# Substitutions in a minibinder against major sperm protein

Target, major sperm protein from Onchocercidae: MDWAMGKEMSGDTSANVPGKLSTVIPTGKSIFNEEMKEATFKEQEQNTQENIGLTDEKEEQELTLEPKNLRWNGEGGYQTVQLRNITKDRLAIKAKCSDNQLYRVNPVFGFIDPGEELKVDIMRRKAVPKVDKMIFVSVRANKDDIFPKPLFKRSKDSQKMAMLPLLIARAI

Starting design, an 80-residue minibinder: NDKERKEMVKILRKMIKIIKKAGGDLSDKDKKELMGYIKELADKFGKTRAENALVNAAIGYFNPKEQEALVPLIDKVLNQ

This is the structural model for those sequences.
């Protein structure tokens, strides 16, 4: 199997391998969580708001997710989510995850034309079940844009987010 | 808006207090109270925003045992 072990394990690594693990951008929340144990009332209220990820979601949704959440047991494995661009503009997307050691996503960056879908593959390592999230950040793109990654170096005012909950599967 | 965020935070803090005190070993009283708060979040803010807020709170405040206790309650109120 020429796609499982990363570039050092594959002697003929010049080709892209389907299902190869991709890097998910860390949330940057780990230091924040440590501070919660010592937060004052005002800091704890602010930290709770940041942990909740309060955004105005009522009218500015650019992506729909199918399914709306994923569930994982401790064995992990592979699942897929479809992102649909419901705007009239081309979108670039970037995937972020709350636990980069546990999850891999493919693709990390991509384009979605108006009304079209992007298949995103997600892999979870074997580990104790816990709640996580995937965030899909979107920005407008022109039809002439070739690479999606540079578009996310612009002002964050133009970036929108959609959350995919990564929940715990119940035992039957 | 800021008023909605503060109201949501107040409800979530009550839930966090219950779950952390129980350590994930929720009594029937705890479960009923928590499902009431989940329903209040959904009624006031919509199911999607309620679920997202609960997911973020779970990641930020709960260990896996506490999360395992909470997720079935979310499912019963929001996803059935």
């Amino acid at each position: 199997m020429d796609w499982a072990m990363g570039k050092e394990m594959s002697g003929d690594t010049s080709a892209n391998v389907p299902g190869k693990l991709s890097t998910v951008i860390p949330t940057g929340k780990s230091i924040f969580n440590e501070e919660m144990k010592e937060a004052t009332f005002k800091e704890q209220e602010q930290n709770t708001q940041e942990n909740i990820g309060l955004t105005d979601e009522k009218e500015e949704q650019e992506l729909t997710l199918e399914p709306k959440n994923l569930r994982w047991n401790g064995e992990g494995g592979y699942q897929t989510v479809q992102l649909r661009n419901i705007t009239k503009d081309r979108l670039a997307i970037k995937a972020k995850c709350s636990d980069n050691q546990l999850y891999r996503v493919n693709p990390v960056f991509g384009f979605i034309d108006p009304g079209e879908e992007l298949k995103v593959d997600i892999m979870r390592r074997k580990a104790v079940p816990k709640v996580d999230k995937m965030i899909f950040v979107s920005v407008r793109a022109n039809k002439d844009d070739i690479f999606p990654k540079p578009l996310f170096k612009r002002s964050k005012d133009s970036q929108k987010m959609a959350m995919l909950p990564l929940l715990i599967a119940r035992a039957i | 808006n800021d008023k909605e965020r503060k109201e949501m935070v107040k409800i979530l803090r009550k839930m966090i207090k219950i779950i952390k005190k129980a350590g994930g070993d929720l009594s029937d009283k705890d479960k009923k109270e928590l499902m009431g708060y989940i329903k209040e979040l959904a009624d006031k803010f919509g199911k999607t925003r309620a679920e997202n807020a609960l997911v973020n709170a779970a990641i930020g405040y709960f260990n896996p045992k506490e999360q395992e206790a909470l997720v079935p309650l979310i499912d019963k109120v929001l996803n059935q």

In the starting model, binder helix 1 lay against target Glu45, Thr48 and Leu54. Helix 3 covered target Val131, Met163 and Pro165, with hydrogen bonds to Asn51, Asn69 and Lys133. Helix 4 met target Val128, Lys130, Val131 and Ile168 and formed a salt bridge with Arg71.

All structures and binding changes described here were computed, not measured in the laboratory. Each design was built on, and compared with, the current lead, initially the starting design.

## Lys6Gln, Gln67Met and Asn79Glu

These substitutions sharply decreased predicted affinity, and no reliable bound arrangement emerged. Binder Lys6 and Asn79 had only grazed the target, whereas Gln67 in helix 4 had contacted target Lys130 and hydrogen-bonded to the Val131 backbone. Methionine cannot reproduce that amide bond, a plausible cause, although the three changes were not separated.

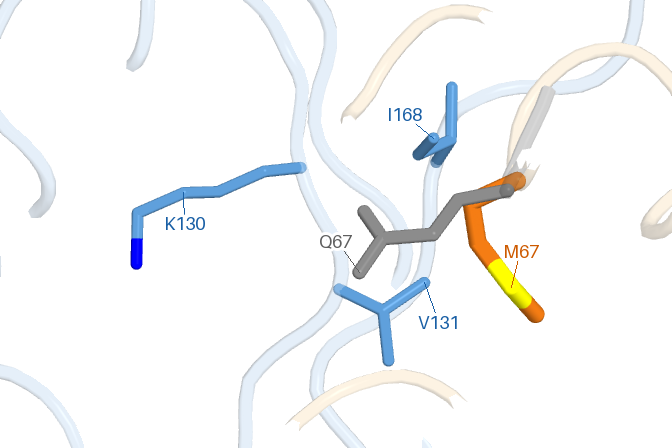
Gln67Met near target Lys130, Val131 and Ile168, with the old side chain gray, the new one orange and target residues blue. Here and below, any dashes link polar atoms that lie close in one sampled model; the discussion ignores those that don't recur across predictions.

## Asn56Ile

Asn56Ile left predicted affinity about the same. The helix 3 asparagine had hydrogen-bonded to target Lys133 and the Asn51 backbone. Isoleucine gave up both bonds and packed against target Asn51 and Met163, while the binder shifted and lost contacts from Val55 and Pro64. The new nonpolar contact may have offset these losses, and the lead was unchanged.

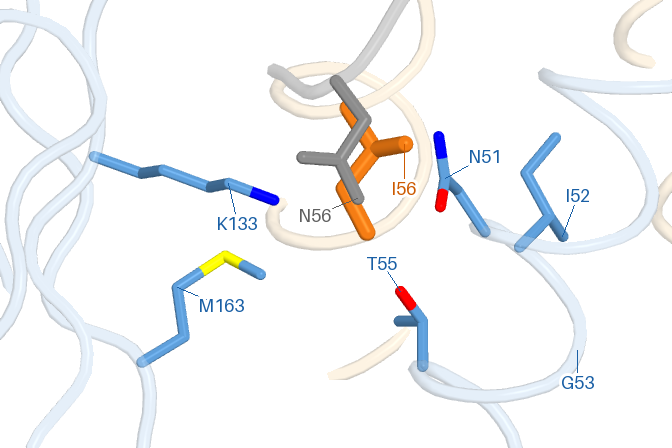
Asn56Ile with target Asn51, Ile52, Lys133 and Met163.

## Gln80Tyr

Gln80Tyr had no appreciable effect on predicted affinity and was not retained. The binder's terminal glutamine had only brushed target Arg170, and tyrosine found no stable partner, consistent with a mobile chain end.

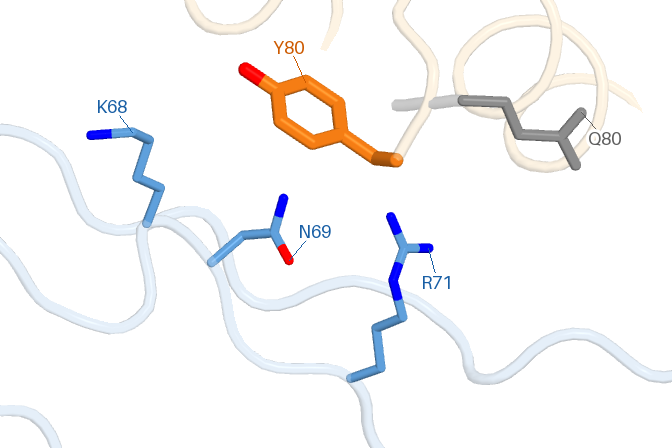
Gln80Tyr near target Lys68, Asn69 and Arg71, with the old binder superposed on the new pose.

## Arg13Val, Thr48Val and Glu51Asp

Predicted affinity decreased with this combination, which was dropped. Binder Val13 still touched target Glu45, but without arginine's complementary charge, and binder position 48 had no lasting contact as either residue. In helix 3, the shorter Asp51 lost the hydrogen bond from glutamate to target Asn69. The binder also moved, bringing Tyr61 onto target Leu21 and taking Val71 off target Ile168. No single cause could be assigned.

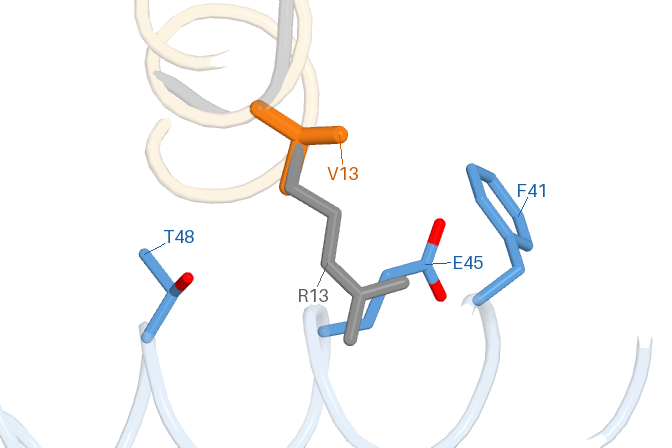
Arg13Val near target Phe41, Glu45 and Thr48, with the old binder superposed on the new pose.

## Leu12Val, Arg13Lys and Asn52Leu

Together, these substitutions lowered predicted affinity and were discarded. In binder helix 1, Val12 packed against target Ile52, which leucine had only skimmed, and Lys13 met target Gln49 instead of Glu45. In helix 3, Leu52 kept asparagine's contact with target Met163 and added Thr55 and Pro165. However, the shifted binder lost packing from Val55 to target Met163 and from Pro64 to target Lys130, so local gains may have cost fit elsewhere.

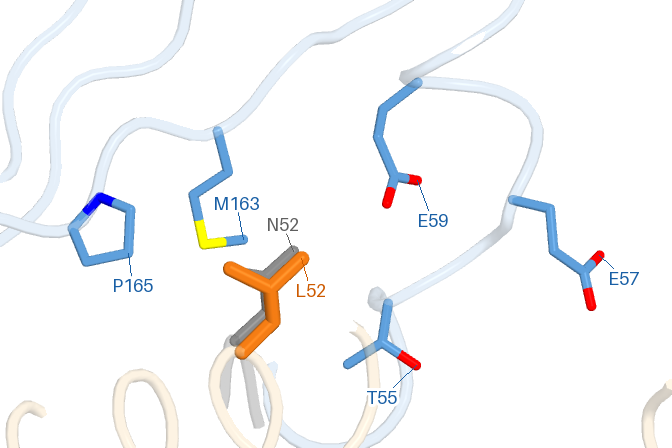
Asn52Leu with target Thr55, Met163 and Pro165.

## Glu51Met

Glu51Met increased predicted affinity and became the current lead. The helix 3 glutamate had hydrogen-bonded to target Asn69, whereas methionine packed against target Leu167 as the binder repositioned. A long, flexible, nonpolar side chain probably suited this hydrophobic strand surface better than a carboxylate, which is costly to remove from water.

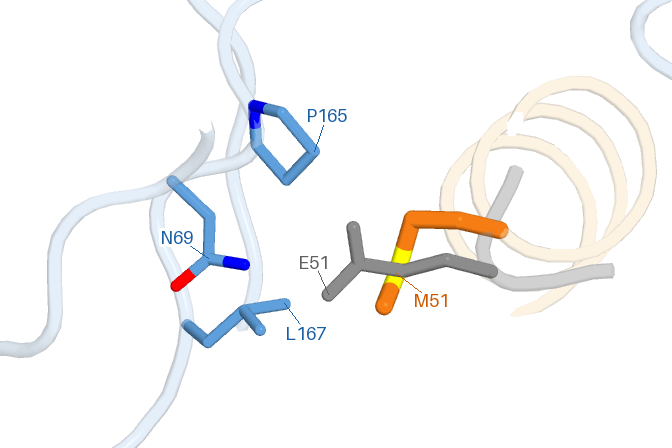
Glu51Met with target Asn69, Pro165 and Leu167.

## Asn56Leu

With Asn56Leu, predicted affinity fell, so asparagine was kept. Leucine replaced the hydrogen bond to target Lys133 with packing against Lys133 and Met163, and the binding geometry changed. Isoleucine had lost the same bond without penalty in the earlier lead, so side-chain shape or the Met51 background may also have mattered.

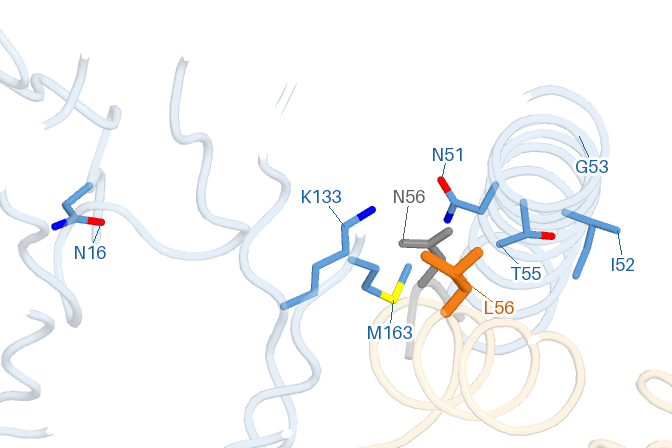
Asn56Leu with target Asn51, Ile52, Lys133 and Met163.

## Arg13Met, Asn52His and Tyr61Phe

This set raised predicted affinity and was carried forward with Met51 as the current lead. Binder Arg13 had held no persistent contact in the previous lead, whereas Met13 packed against target Phe41 and Glu45. His52 kept the contact with target Met163 and added Pro165. As the binder shifted, its aromatic ring at position 61 moved from target Glu35 to Thr48. Broader packing by uncharged side chains may explain the gain, but no substitution was tested alone.

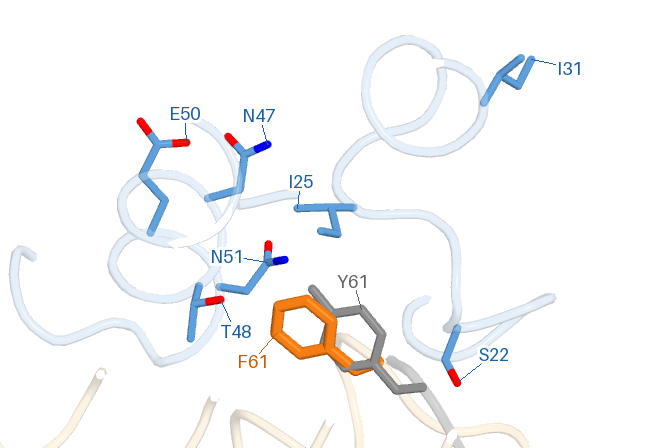
Tyr61Phe with target Asn47, Thr48, Glu50 and Asn51.

## Asp75Asn

Predicted affinity was essentially unchanged by Asp75Asn, and aspartate stayed. In helix 4, it had formed salt bridges with target Arg71 and Arg170. Asparagine made only a hydrogen bond to Arg71, while a shift brought binder Phe61 against target Phe32. Either the salt bridges contributed little or the new contact compensated.

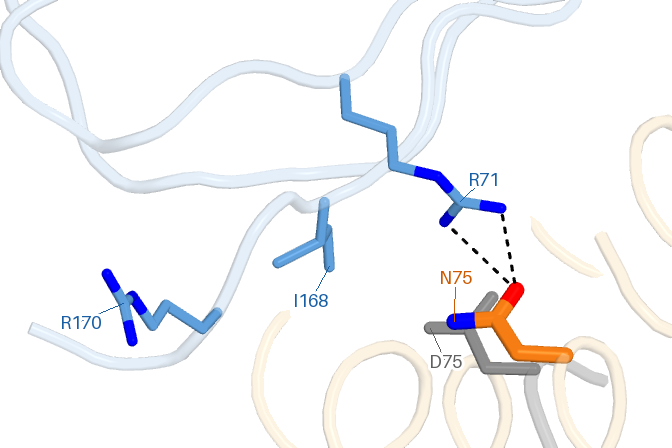
Asp75Asn with target Arg71, Ile168 and Arg170.

## Gly60Asn

Gly60Asn made little difference to predicted affinity and was not adopted. The helix 3 glycine had hardly reached target Asn51, whereas asparagine packed against it and Leu21. Meanwhile, binder Val9 lost target Glu45 and Met13 lost target Phe41, suggesting an even trade.

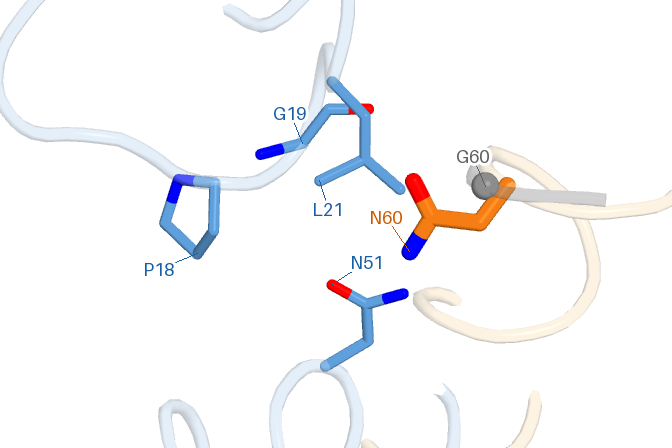
Gly60Asn with target Pro18, Gly19, Leu21 and Asn51.

## Lys20Glu, Pro64Tyr and Glu68Ala

A large decrease in predicted affinity followed these substitutions, and the lead stood. Binder position 20 made no sustained contact before or after its charge was reversed. In helix 4, Tyr64 kept proline's contact with target Lys130 and added Val128, while position 68 remained marginal to target Ile168. The binder shifted and Met13 left target Phe41, but these modest changes did not explain so large a loss.

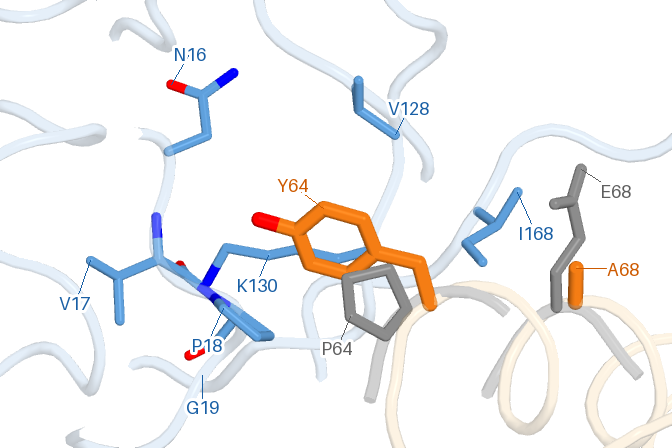
Pro64Tyr and Glu68Ala with target Val128, Lys130 and Ile168.

## Ile16Ser, Lys17Val and Glu68Leu

Predicted affinity held roughly steady, and these substitutions were not kept. Binder Ser16 lost isoleucine's faint contact with target Thr48, and position 17 stayed out of the interface. Leu68 packed against target Ile168 more closely than glutamate had, a sensible hydrophobic pairing, but the binder moved and Val9 lost target Glu45.

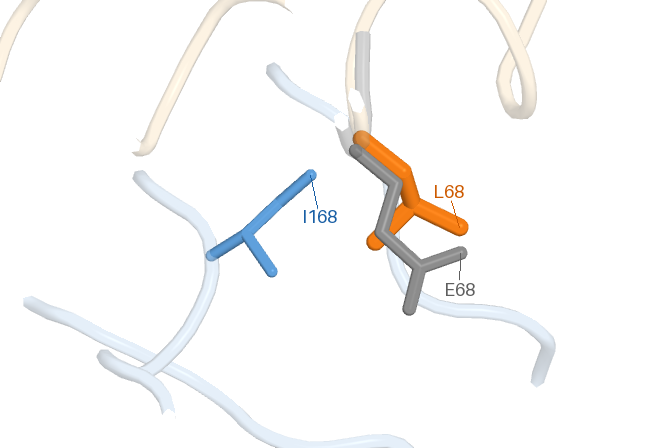
Glu68Leu beside target Ile168.

## Leu12Ile, Arg49Tyr and Ile59Trp

This design showed decreased predicted affinity and was set aside. Binder Ile12 added target Thr48 to the existing Ile52 contact, and Tyr49 only grazed a region that arginine had not engaged. Binder Ile59 had nestled among target Ser98, Val131, Asp132 and Lys133. Tryptophan reached target Thr13 and hydrogen-bonded to Asp132 but lost Val131. The indole may have been too bulky there, although its effect was not isolated.

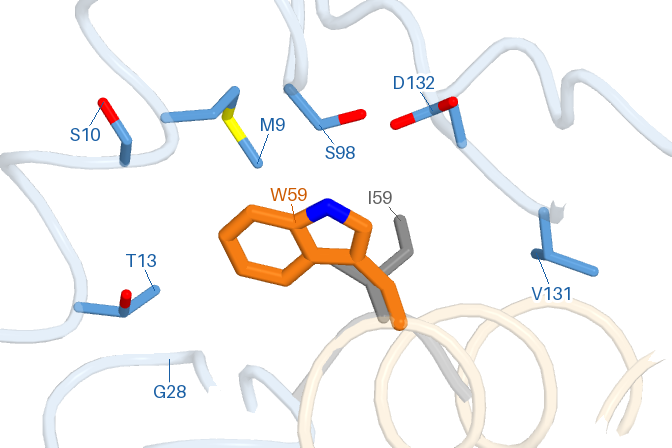
Ile59Trp with target Thr13, Ser98, Val131 and Asp132.

## Lys20Ala

Lys20Ala alone caused a large drop in predicted affinity, so lysine remained. Neither side chain held a stable contact with the target, leaving the result unexplained by the interface. An indirect effect on binder conformation or electrostatics was possible. Removal of this lysine might also have accounted for the loss in the design containing Lys20Glu.

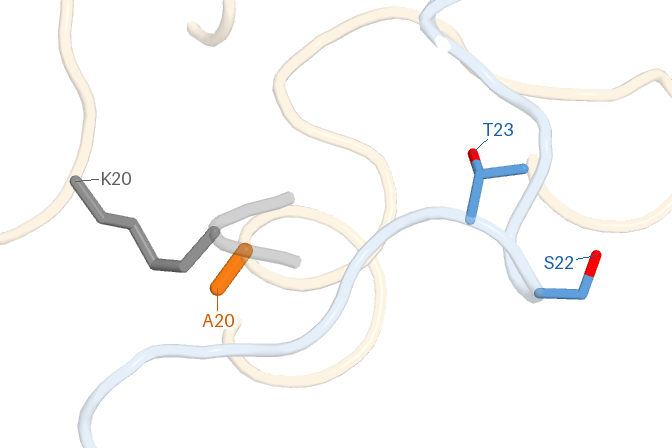
Lys20Ala with target Ser22 and Thr23.

## Arg5Glu, Val9Ile and Tyr61-derived Phe61Val

Predicted affinity declined with Arg5Glu, Val9Ile and Phe61Val, and the lead was retained. Binder Glu5 kept arginine's contact with target Gln49, added a hydrogen bond to it and reached Leu54. Ile9 also gained target Leu54 but lost Thr48 and Ile52, and the smaller Val61 gave up target Thr48. In the shifted complex, binder Leu12 left target Ile52 and Met13 left target Glu45. Looser packing along this target helix was a plausible joint cause.

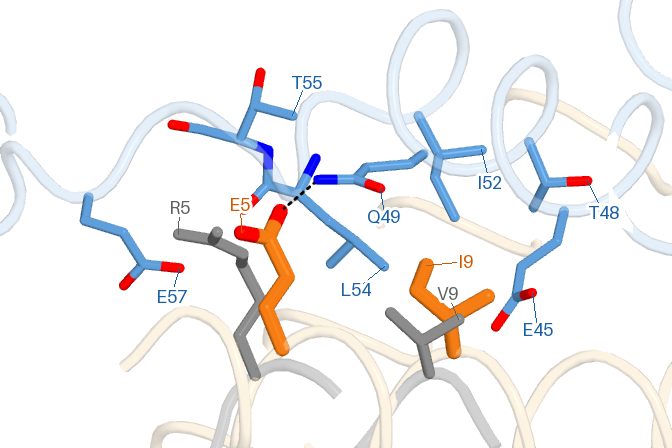
Val9Ile and Arg5Glu with target Glu45, Thr48, Gln49, Ile52 and Leu54.

## Final design and target preferences

The best design combined Arg13Met, Glu51Met, Asn52His and Tyr61Phe. Its predicted affinity was far higher than that of the starting design, and its interface was modelled with confidence.

Final sequence: NDKERKEMVKILMKMIKIIKKAGGDLSDKDKKELMGYIKELADKFGKTRAMHALVNAAIGFFNPKEQEALVPLIDKVLNQ

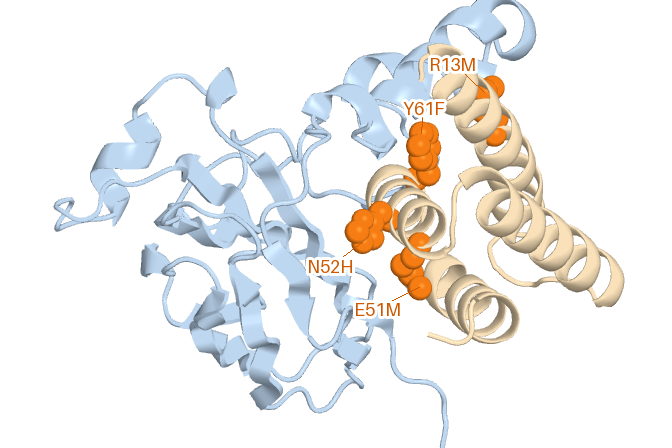
The final complex, with the target pale blue, the binder pale orange and side chains that differ from the start as orange spheres.

The predictions favored nonpolar coverage of the target strand bearing Met163, Pro165, Leu167 and Ile168, supplied by binder Met51, His52, Val55 and Val71. Methionine at position 51 was the only gain traced to a single substitution. Along the target's helical surface from Phe41 to Ile52, they favored binder Val9, Leu12, Met13 and Phe61, a mix of compact, flexible and aromatic hydrophobes supported only as a group.

Around target Val131 and Lys133, the favored arrangement paired aliphatic Ala58 and Ile59 with the hydrogen-bonding amides of Asn56 and Gln67. Facing target Arg71, either aspartate or asparagine served at binder position 75.

The predictions argued against replacing binder Lys20 or placing leucine at position 56 and, less certainly, against tryptophan at 59, valine at 61 or methionine at 67. Added contacts brought no predicted benefit when established packing was lost elsewhere.